The target is profilin from a Eurotiales fungus.

Target sequence: MSWDGYLSQHIVGSGHVDKAIIIDQTGQAIWGKSSETQLSPEEMNKIAFAFNDSSNAEKEGITVEGRKYFFSKIDELDNIPVLHCAKGKEGIIAAKCSQSILVSHYPESSPVGTAIDFIQGQAKHLIANSL

Starting minibinder sequence: QEEEEEEDEEDFRLAIENIREFMKYRRRKRRAARKRAAEEAGEEGDEEEEEEEEEEDEEMREEIRYIMRNYEYYLKQNKQAMKELKKKSKKKQ

In silico complex, binder last:
Amino acid sequence: MSWDGYLSQHIVGSGHVDKAIIIDQTGQAIWGKSSETQLSPEEMNKIAFAFNDSSNAEKEGITVEGRKYFFSKIDELDNIPVLHCAKGKEGIIAAKCSQSILVSHYPESSPVGTAIDFIQGQAKHLIANSL
Amino acid sequence: QEEEEEEDEEDFRLAIENIREFMKYRRRKRRAARKRAAEEAGEEGDEEEEEEEEEEDEEMREEIRYIMRNYEYYLKQNKQAMKELKKKSKKKQ
């Protein structure tokens, strides 16, 4: 299964998120994406860097596909760091894996709790496969 | 311009509730995990659970206030930038 197929069929297909992108852990390359929309190099770098130092994200927010999301928190449960950012009732959930970062967007219709549980479960699966 | 500011304020108000829901959910998940681990280990946990809830409630309130302060800073910076753009625009006329 390709990265694009995994993201579109399994992750977006779950109904908890409507977009997903997987990038390398340094924020320099896209491994795959669920749709044709693009995460810019600057956006990738800032998401990856937020896991090392969130101070700029806390002040400026995080931009994804040209839309600014307010920084919420980097929260760690079961040793998986998860970044949450919000814009209105929608948001960004990014989980830091072993070699990658799984970045997702959830729409207004998705409860944030179930969306983050799902994304954290996928991150755990990727980590179990050393990804 | 005024419509953009009104939209940003509404987005932020809704975002704060979104963030609060996220934090409450994660707090509940942590408490449930700790309670299960304590029960499996045979530990007593009722008084510790209540103290942890109070501490977590205070932490969440402080985290929300920090986010609110960052938003106020963001608004201040945007207002200053818009004033500078208007001054430059008038100078060129």
């Amino acid at each position: 299964m390709s990265w694009d197929g995994y993201l579109s069929q399994h992750i977006v297909g779950s109904g908890h998120v409507d977009k997903a992108i997987i990038i390398d852990q340094t924020g320099q390359a896209i491994w795959g994406k669920s749709s044709e929309t693009q995460l810019s190099p600057e956006e990738m770098n800032k998401i990856a860097f937020a896991f090392n130092d969130s101070s700029n994200a806390e002040k400026e927010g995080i931009t994804v596909e040209g839309r600014k999301y307010f920084f919420s928190k980097i929260d760690e449960l079961d040793n998986i760091p998860v970044l949450h950012c919000a814009k209105g009732k929608e948001g960004i959930i990014a989980a830091k894996c072993s070699q990658s970062i799984l970045v997702s967007h959830y729409p207004e219709s998705s409860p944030v709790g179930t969306a983050i549980d799902f994304i954290q479960g996928q991150a755990k699966h990727l980590i179990a496969n050393s990804l | 311009q005024e419509e953009e500011e009104e939209e940003d304020e509404e987005d932020f108000r809704l975002a704060i509730e979104n963030i609060r829901e996220f934090m409450k959910y994660r707090r509940r998940k942590r408490r449930a995990a700790r309670k299960r681990a304590a029960e499996e280990a045979g530990e007593e946990g009722d008084e510790e659970e209540e103290e942890e809830e109070e501490e977590e409630d205070e932490e969440m309130r402080e985290e929300i206030r920090y986010i609110m302060r960052n938003y106020e800073y963001y608004l201040k910076q945007n207002k200053q930038a818009m004033k500078e753009l208007k001054k430059k625009s008038k100078k060129k006329q």

All structures and binding effects described here are predicted by computation, not measured.

Would the binder bind better or worse with threonine in place of Asp11 and tyrosine in place of Ile19? Far worse, the prediction says. Originally, Asp11 forms a salt bridge with the target's Lys87, and Ile19 rests against its Ser72 and Ala86. The variant cannot be placed reliably on the target, so lost charge pairing and crowding by the larger ring are only possible explanations. The starting sequence remains the working design.

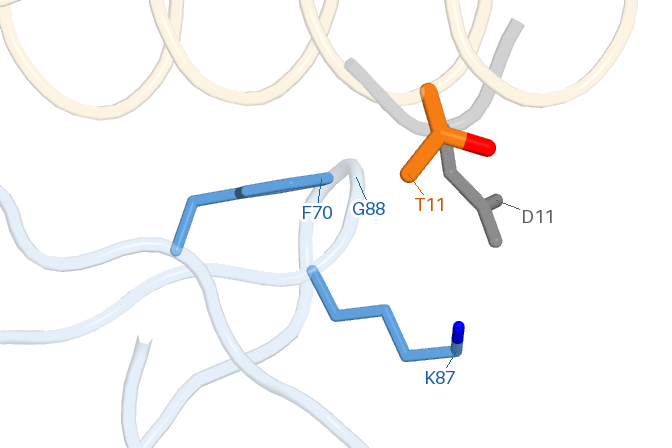
Threonine in place of Asp11 near target Lys87 and Gly88, with the old side chain gray, the new one orange and target residues blue. Only one of the repeated predictions is pictured each time, with dashes for its possible hydrogen bonds; the description keeps to bonds found in a majority of the models.

Is binding preserved with tyrosine in place of both Ile19 and Arg26, and phenylalanine in place of Ile67? No, predicted binding drops sharply, and the swaps are discarded. Both isoleucines touch target Ser72, while Arg26 pairs with target Asp75 and hydrogen-bonds to target Gln120. No dependable complex emerges, perhaps because the rings fit poorly or the positive charge is missed.

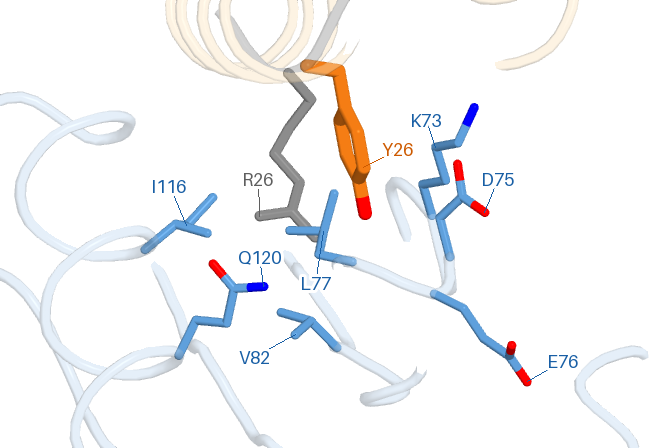
Tyrosine in place of Arg26, with target Asp75, Leu77, Ile116 and Gln120.

What would you expect from histidine in place of Ile19 and threonine in place of Phe22? Probably much weaker binding, by the computation, so the working design stands. Phe22 lies against the target's Asp75, His84, Val112 and Ile116, a patch that small, polar threonine seems unlikely to cover. But two hydrophobic side chains change together, and the variant's position is too uncertain to assign blame.

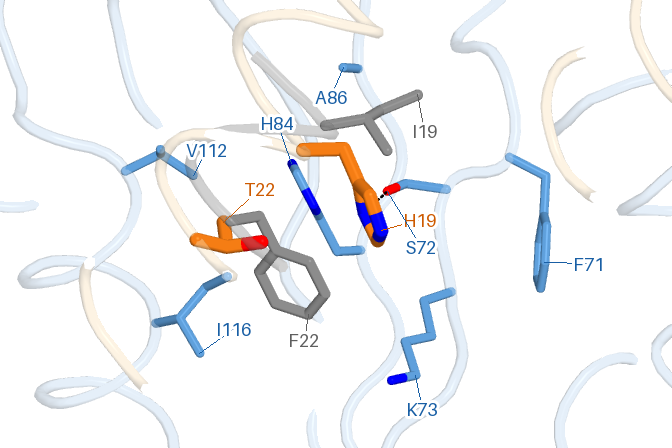
Histidine in place of Ile19 and threonine in place of Phe22, with target Ser72, His84, Ala86, Val112 and Ile116.

Would a variant with alanine in place of Tyr25 and asparagine in place of Ala33 bind less well than the working design? No, it is predicted to bind better, and both swaps are kept. Tyr25's hydrogen bond and Lys29's salt bridge to target Asp117 disappear, and Ala25 only grazes the surface. However, the binder's Lys29 and Arg30 now lean on target Leu77, which Asn33 also brushes. Removing the bulky ring may let the helix settle differently, though neither swap is tested alone.

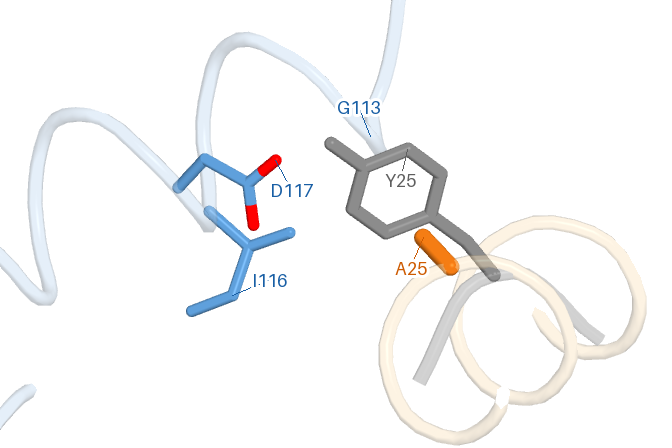
Alanine in place of Tyr25, with target Gly113, Ile116 and Asp117.

Does binding get better or worse with serine in place of Asn18 and histidine in place of Asn70? Worse, as modelled, and neither is kept. Asn18 hydrogen-bonds to the target's Tyr106 and to its backbone at Gly88 and Glu90, whereas the shorter serine keeps only the Tyr106 bond. His70 touches target Glu58 and Lys59 but loses Asn70's bond to the Glu58 backbone. Losing these backbone bonds plausibly explains the decline.

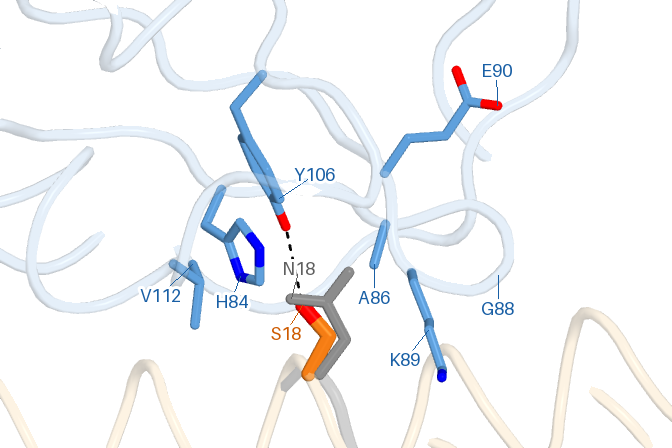
Serine in place of Asn18, with target Gly88, Glu90 and Tyr106.

Does binding hold up with histidine in place of Arg26 and tyrosine in place of Asn33? No, it is predicted to fall steeply, and the variant is dropped. His26 still hydrogen-bonds to target Asp75, but arginine's salt bridge is gone, as is its reach to target Ile116 and Gln120. Tyr33 merely skims target Asp78. The contacts suggest that position 26 needs length and charge, and a restored salt bridge from Lys29 to target Asp117 does not compensate.

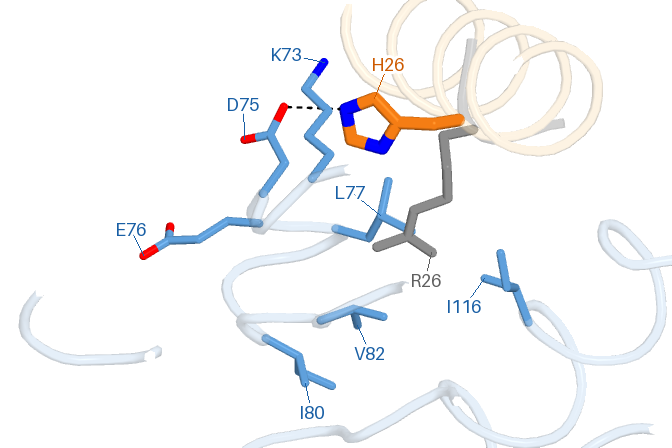
Histidine in place of Arg26, with target Asp75, Leu77 and Ile116.

What should leucine in place of Phe12 and asparagine in place of Glu63 do to binding, if anything? They are expected to weaken it, so both are set aside. Leu12 loses the ring's contact with target Phe70, and neutral Asn63 cannot keep the salt bridge to target Lys73. That lysine also ends up near the binder's Arg30, where like charges may repel. Either swap could be responsible.

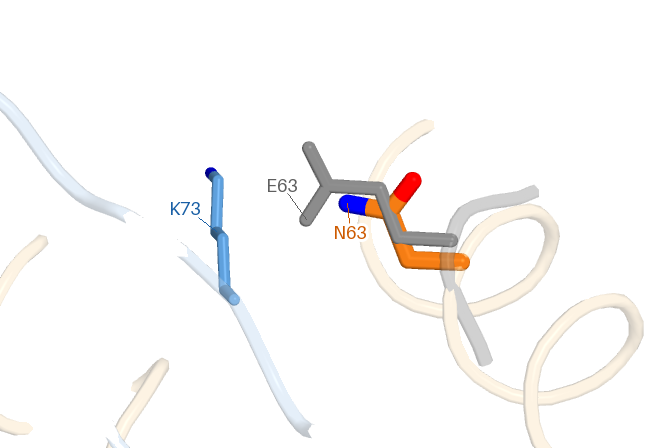
Asparagine in place of Glu63, with target Lys73.

Would the binder hold on less well with lysine in place of both Phe12 and Phe22, and leucine in place of Lys29? Yes, far less well in the prediction, leaving the working design unchanged. Beforehand, Phe12 meets target Phe70, Phe22 covers the patch around target Val112 and Ile116, and Lys29 touches target Leu77. The variant has no trustworthy placement, but putting charges against those hydrophobic surfaces is probably costly.

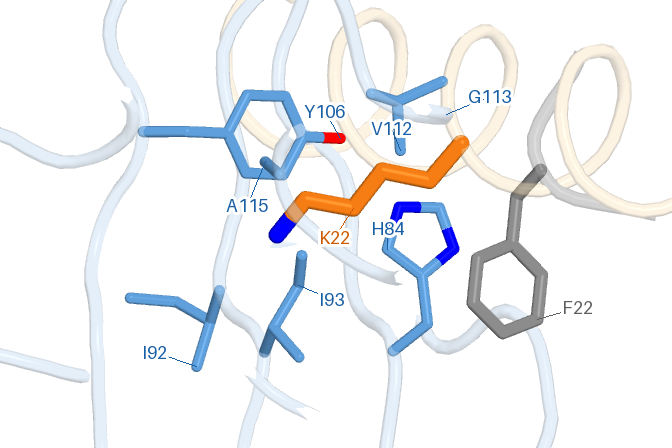
Lysine in place of Phe22, overlaid on the earlier design's pose, with target His84, Tyr106 and Val112.

Would binding be better or worse with glutamate in place of Asp11 and arginine in place of Asn70? Better, the computation suggests, and both join the working design. Glu11 keeps the salt bridge with target Lys87. Where Asn70 bonds to the backbone of target Glu58, Arg70 lies along the target's Glu58 and Phe70 and hydrogen-bonds to its strand backbone at Phe71 and Ser72. The binder's Ile19 and Ile67 also gain contact with target Phe70, although its Tyr66 lets go of target Glu58. Arginine's reach seems the likelier cause, but is not isolated.

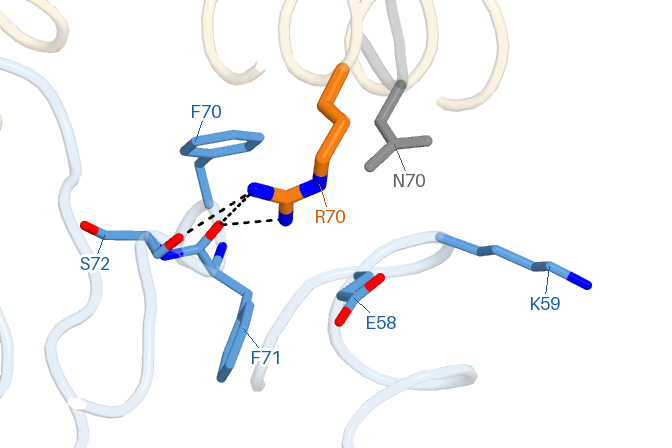
Arginine in place of Asn70, with target Glu58, Phe70, Phe71 and Ser72.

Is binding maintained with methionine in place of Phe22 and phenylalanine in place of Asn78? No, a large loss is predicted, and the swaps go no further. Phe22 nestles among target residues including Val82, His84, Val112 and Ile116, while Asn78 hardly reaches target Lys68. Flexible methionine may be a poor substitute for a flat ring, but without a reliable structure the cause stays open.

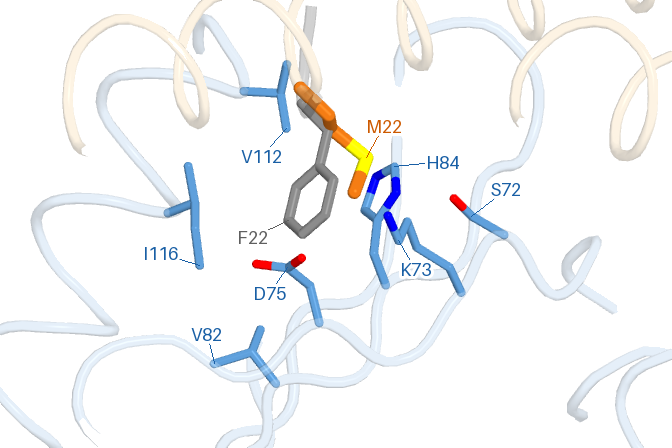
Methionine in place of Phe22, overlaid on the earlier design's pose, with target Val82, His84, Val112 and Ile116.

How would you expect valine in place of Ile19 and glutamine in place of Arg70 to affect binding? They probably weaken it, going by the prediction, and are not retained. The smaller Val19 still touches target Ser72 but loses target Phe70 and Ala86. Gln70 keeps the backbone bond to target Phe71 but not the one to Ser72. Both side chains appear to fall short of surfaces their predecessors reach.

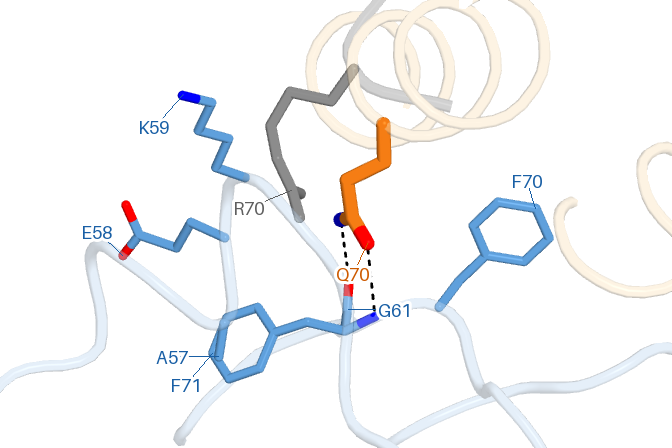
Glutamine in place of Arg70, with the old binder overlaid on the new pose, beside target Glu58, Phe70 and Phe71.

Would a variant with leucine in place of Asn18, lysine in place of Arg30 and isoleucine in place of Arg70 bind less well? Yes, its computed binding is far poorer, and it is discarded. All three original residues hydrogen-bond to the target's backbone, Arg30 doing so at target Glu76 while pairing with target Asp75. The new contacts cannot be assigned, but leucine and isoleucine side chains cannot form hydrogen bonds, which may explain the loss.

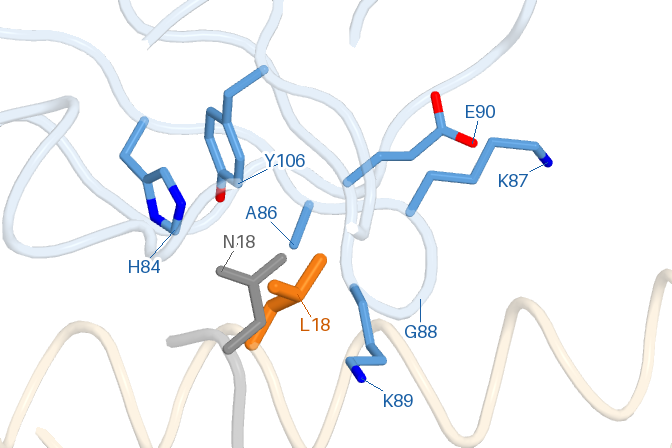
Leucine in place of Asn18, overlaid on the earlier design's pose, with target Gly88, Glu90 and Tyr106.

Does the binder do better or worse with tyrosine in place of Phe22 and alanine in place of Asn33? Neither: predicted binding is similar, and the working design stays. Tyr22 keeps most of the ring's contacts and adds a hydrogen bond to target Asp75. Meanwhile, Arg30 loses its salbridge to that aspartate, and Ala33 lacks the hydrogen bond Asn33 now makes to target Asp78. Gains and losses may cancel.

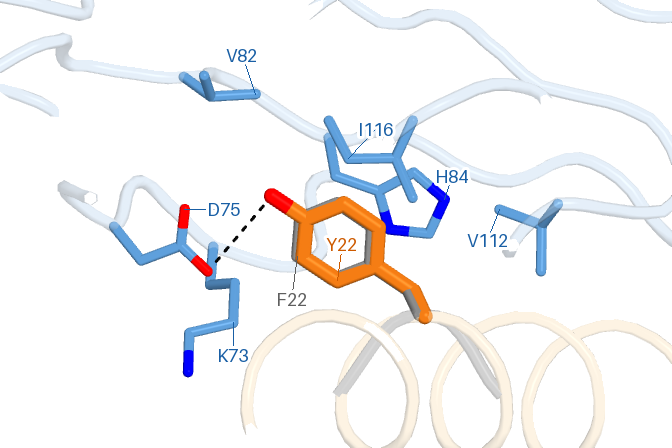
Tyrosine in place of Phe22, with target Asp75, His84, Val112 and Ile116.

Is binding preserved with glycine in place of Ala15 and aspartate in place of Glu63? Yes, it is essentially preserved in the model, though the variant is not adopted. Gly15, like alanine, only brushes target Ala86 and Gly88. Asp63 retains the salt bridge to target Lys73, suggesting that a shorter acid suffices. Elsewhere, the binder's Asn78 gains a hydrogen bond to target Lys68, while its Glu11 loses the salt bridge to target Lys87.

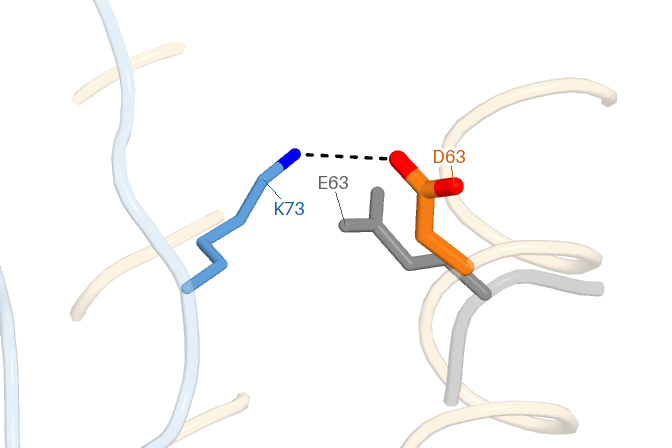
Aspartate in place of Glu63, with target Lys73.

What would glycine in place of Ala15, arginine in place of Lys29 and asparagine in place of Glu44 do to binding? They are predicted to strengthen it, and all three carry forward. Arg29 keeps lysine's contact with target Leu77 while also forming a salt bridge with target Asp117. Gly15 stays in light contact, and loop position 44 has no lasting partner before or after. The binder's Tyr74 gains bonds to the target backbone at Tyr69 and Phe70, and the shifts at Asn78 and Glu11 recur. Arg29 is a plausible contributor, though the credit cannot be divided.

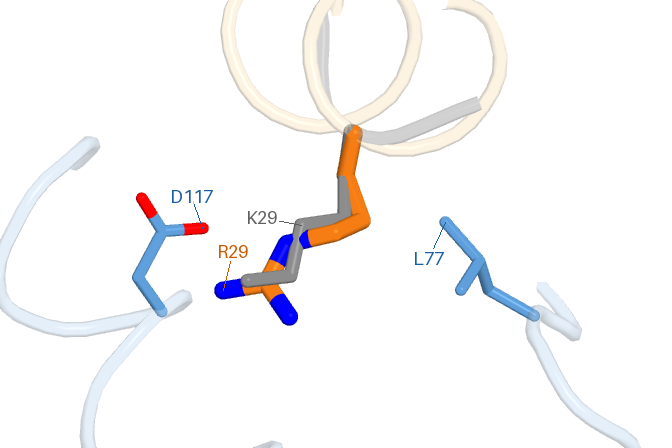
Arginine in place of Lys29, with target Leu77 and Asp117.

Would binding suffer with lysine in place of Glu6 and methionine in place of Ile16? No, it is expected to be about as good, and the working design is left as it is. Both positions lie in the binder's first helix and make no sustained contact with the target in either version, which probably explains why even a charge reversal matters little.

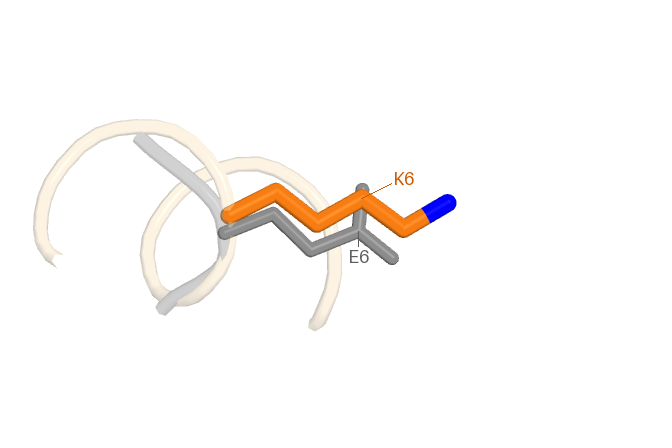
Lysine in place of Glu6, with no target residue near enough to draw.

Would the binder bind better or worse with aspartate in place of Glu21 and alanine in place of its own Lys87? Neither, according to the prediction, so these swaps are left out. Either acid at position 21 just grazes target Val112, and position 87, in the second helix, has no steady partner. Asn18 loses contact with target Ala86 and Tyr74 loses its bond to target Tyr69, at no evident cost.

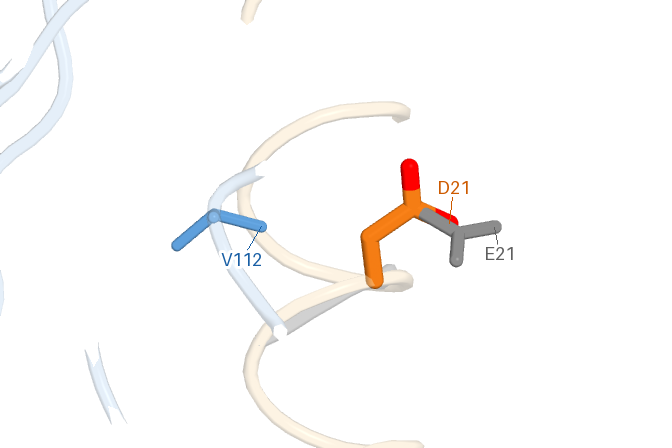
Aspartate in place of Glu21, with target Val112.

The best design overall carries Glu11, Gly15, Ala25, Arg29, Asn33, Asn44 and Arg70, and is predicted to bind far better than the start.

Final sequence: QEEEEEEDEEEFRLGIENIREFMKARRRRRRANRKRAAEEAGENGDEEEEEEEEEEDEEMREEIRYIMRRYEYYLKQNKQAMKELKKKSKKKQ

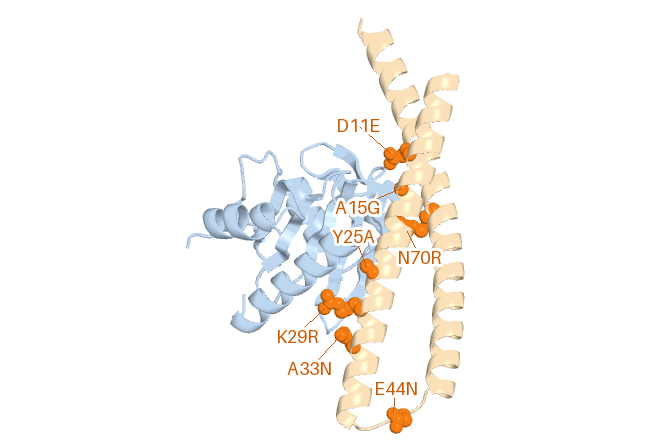
The whole final complex, with the target pale blue, the binder pale orange and side chains that differ from the start as orange spheres.

Because the swaps come in groups, lessons about single positions are inferences. On the binder's first helix, the predictions favor an aromatic ring at position 22 against target His84, Val112 and Ile116, isoleucine at 19 against target Phe70, Ser72 and Ala86, and asparagine at 18 to bond with the target backbone at Gly88 and Glu90. They also favor long, positive side chains further along: Arg26 and Arg30 for target Asp75, and Arg29 for target Asp117. A small residue suffices at 25.

On the second helix, they favor an acid at 63 facing target Lys73 and arginine at 70 reaching the target's strand backbone, which Tyr74 also grips. The swaps to avoid are those found in the weaker predicted binders: removing the ring at 12 or 22, putting a ring or a smaller side chain at 19, neutralizing 26 or 63, and giving up backbone hydrogen bonds at 18 or 70.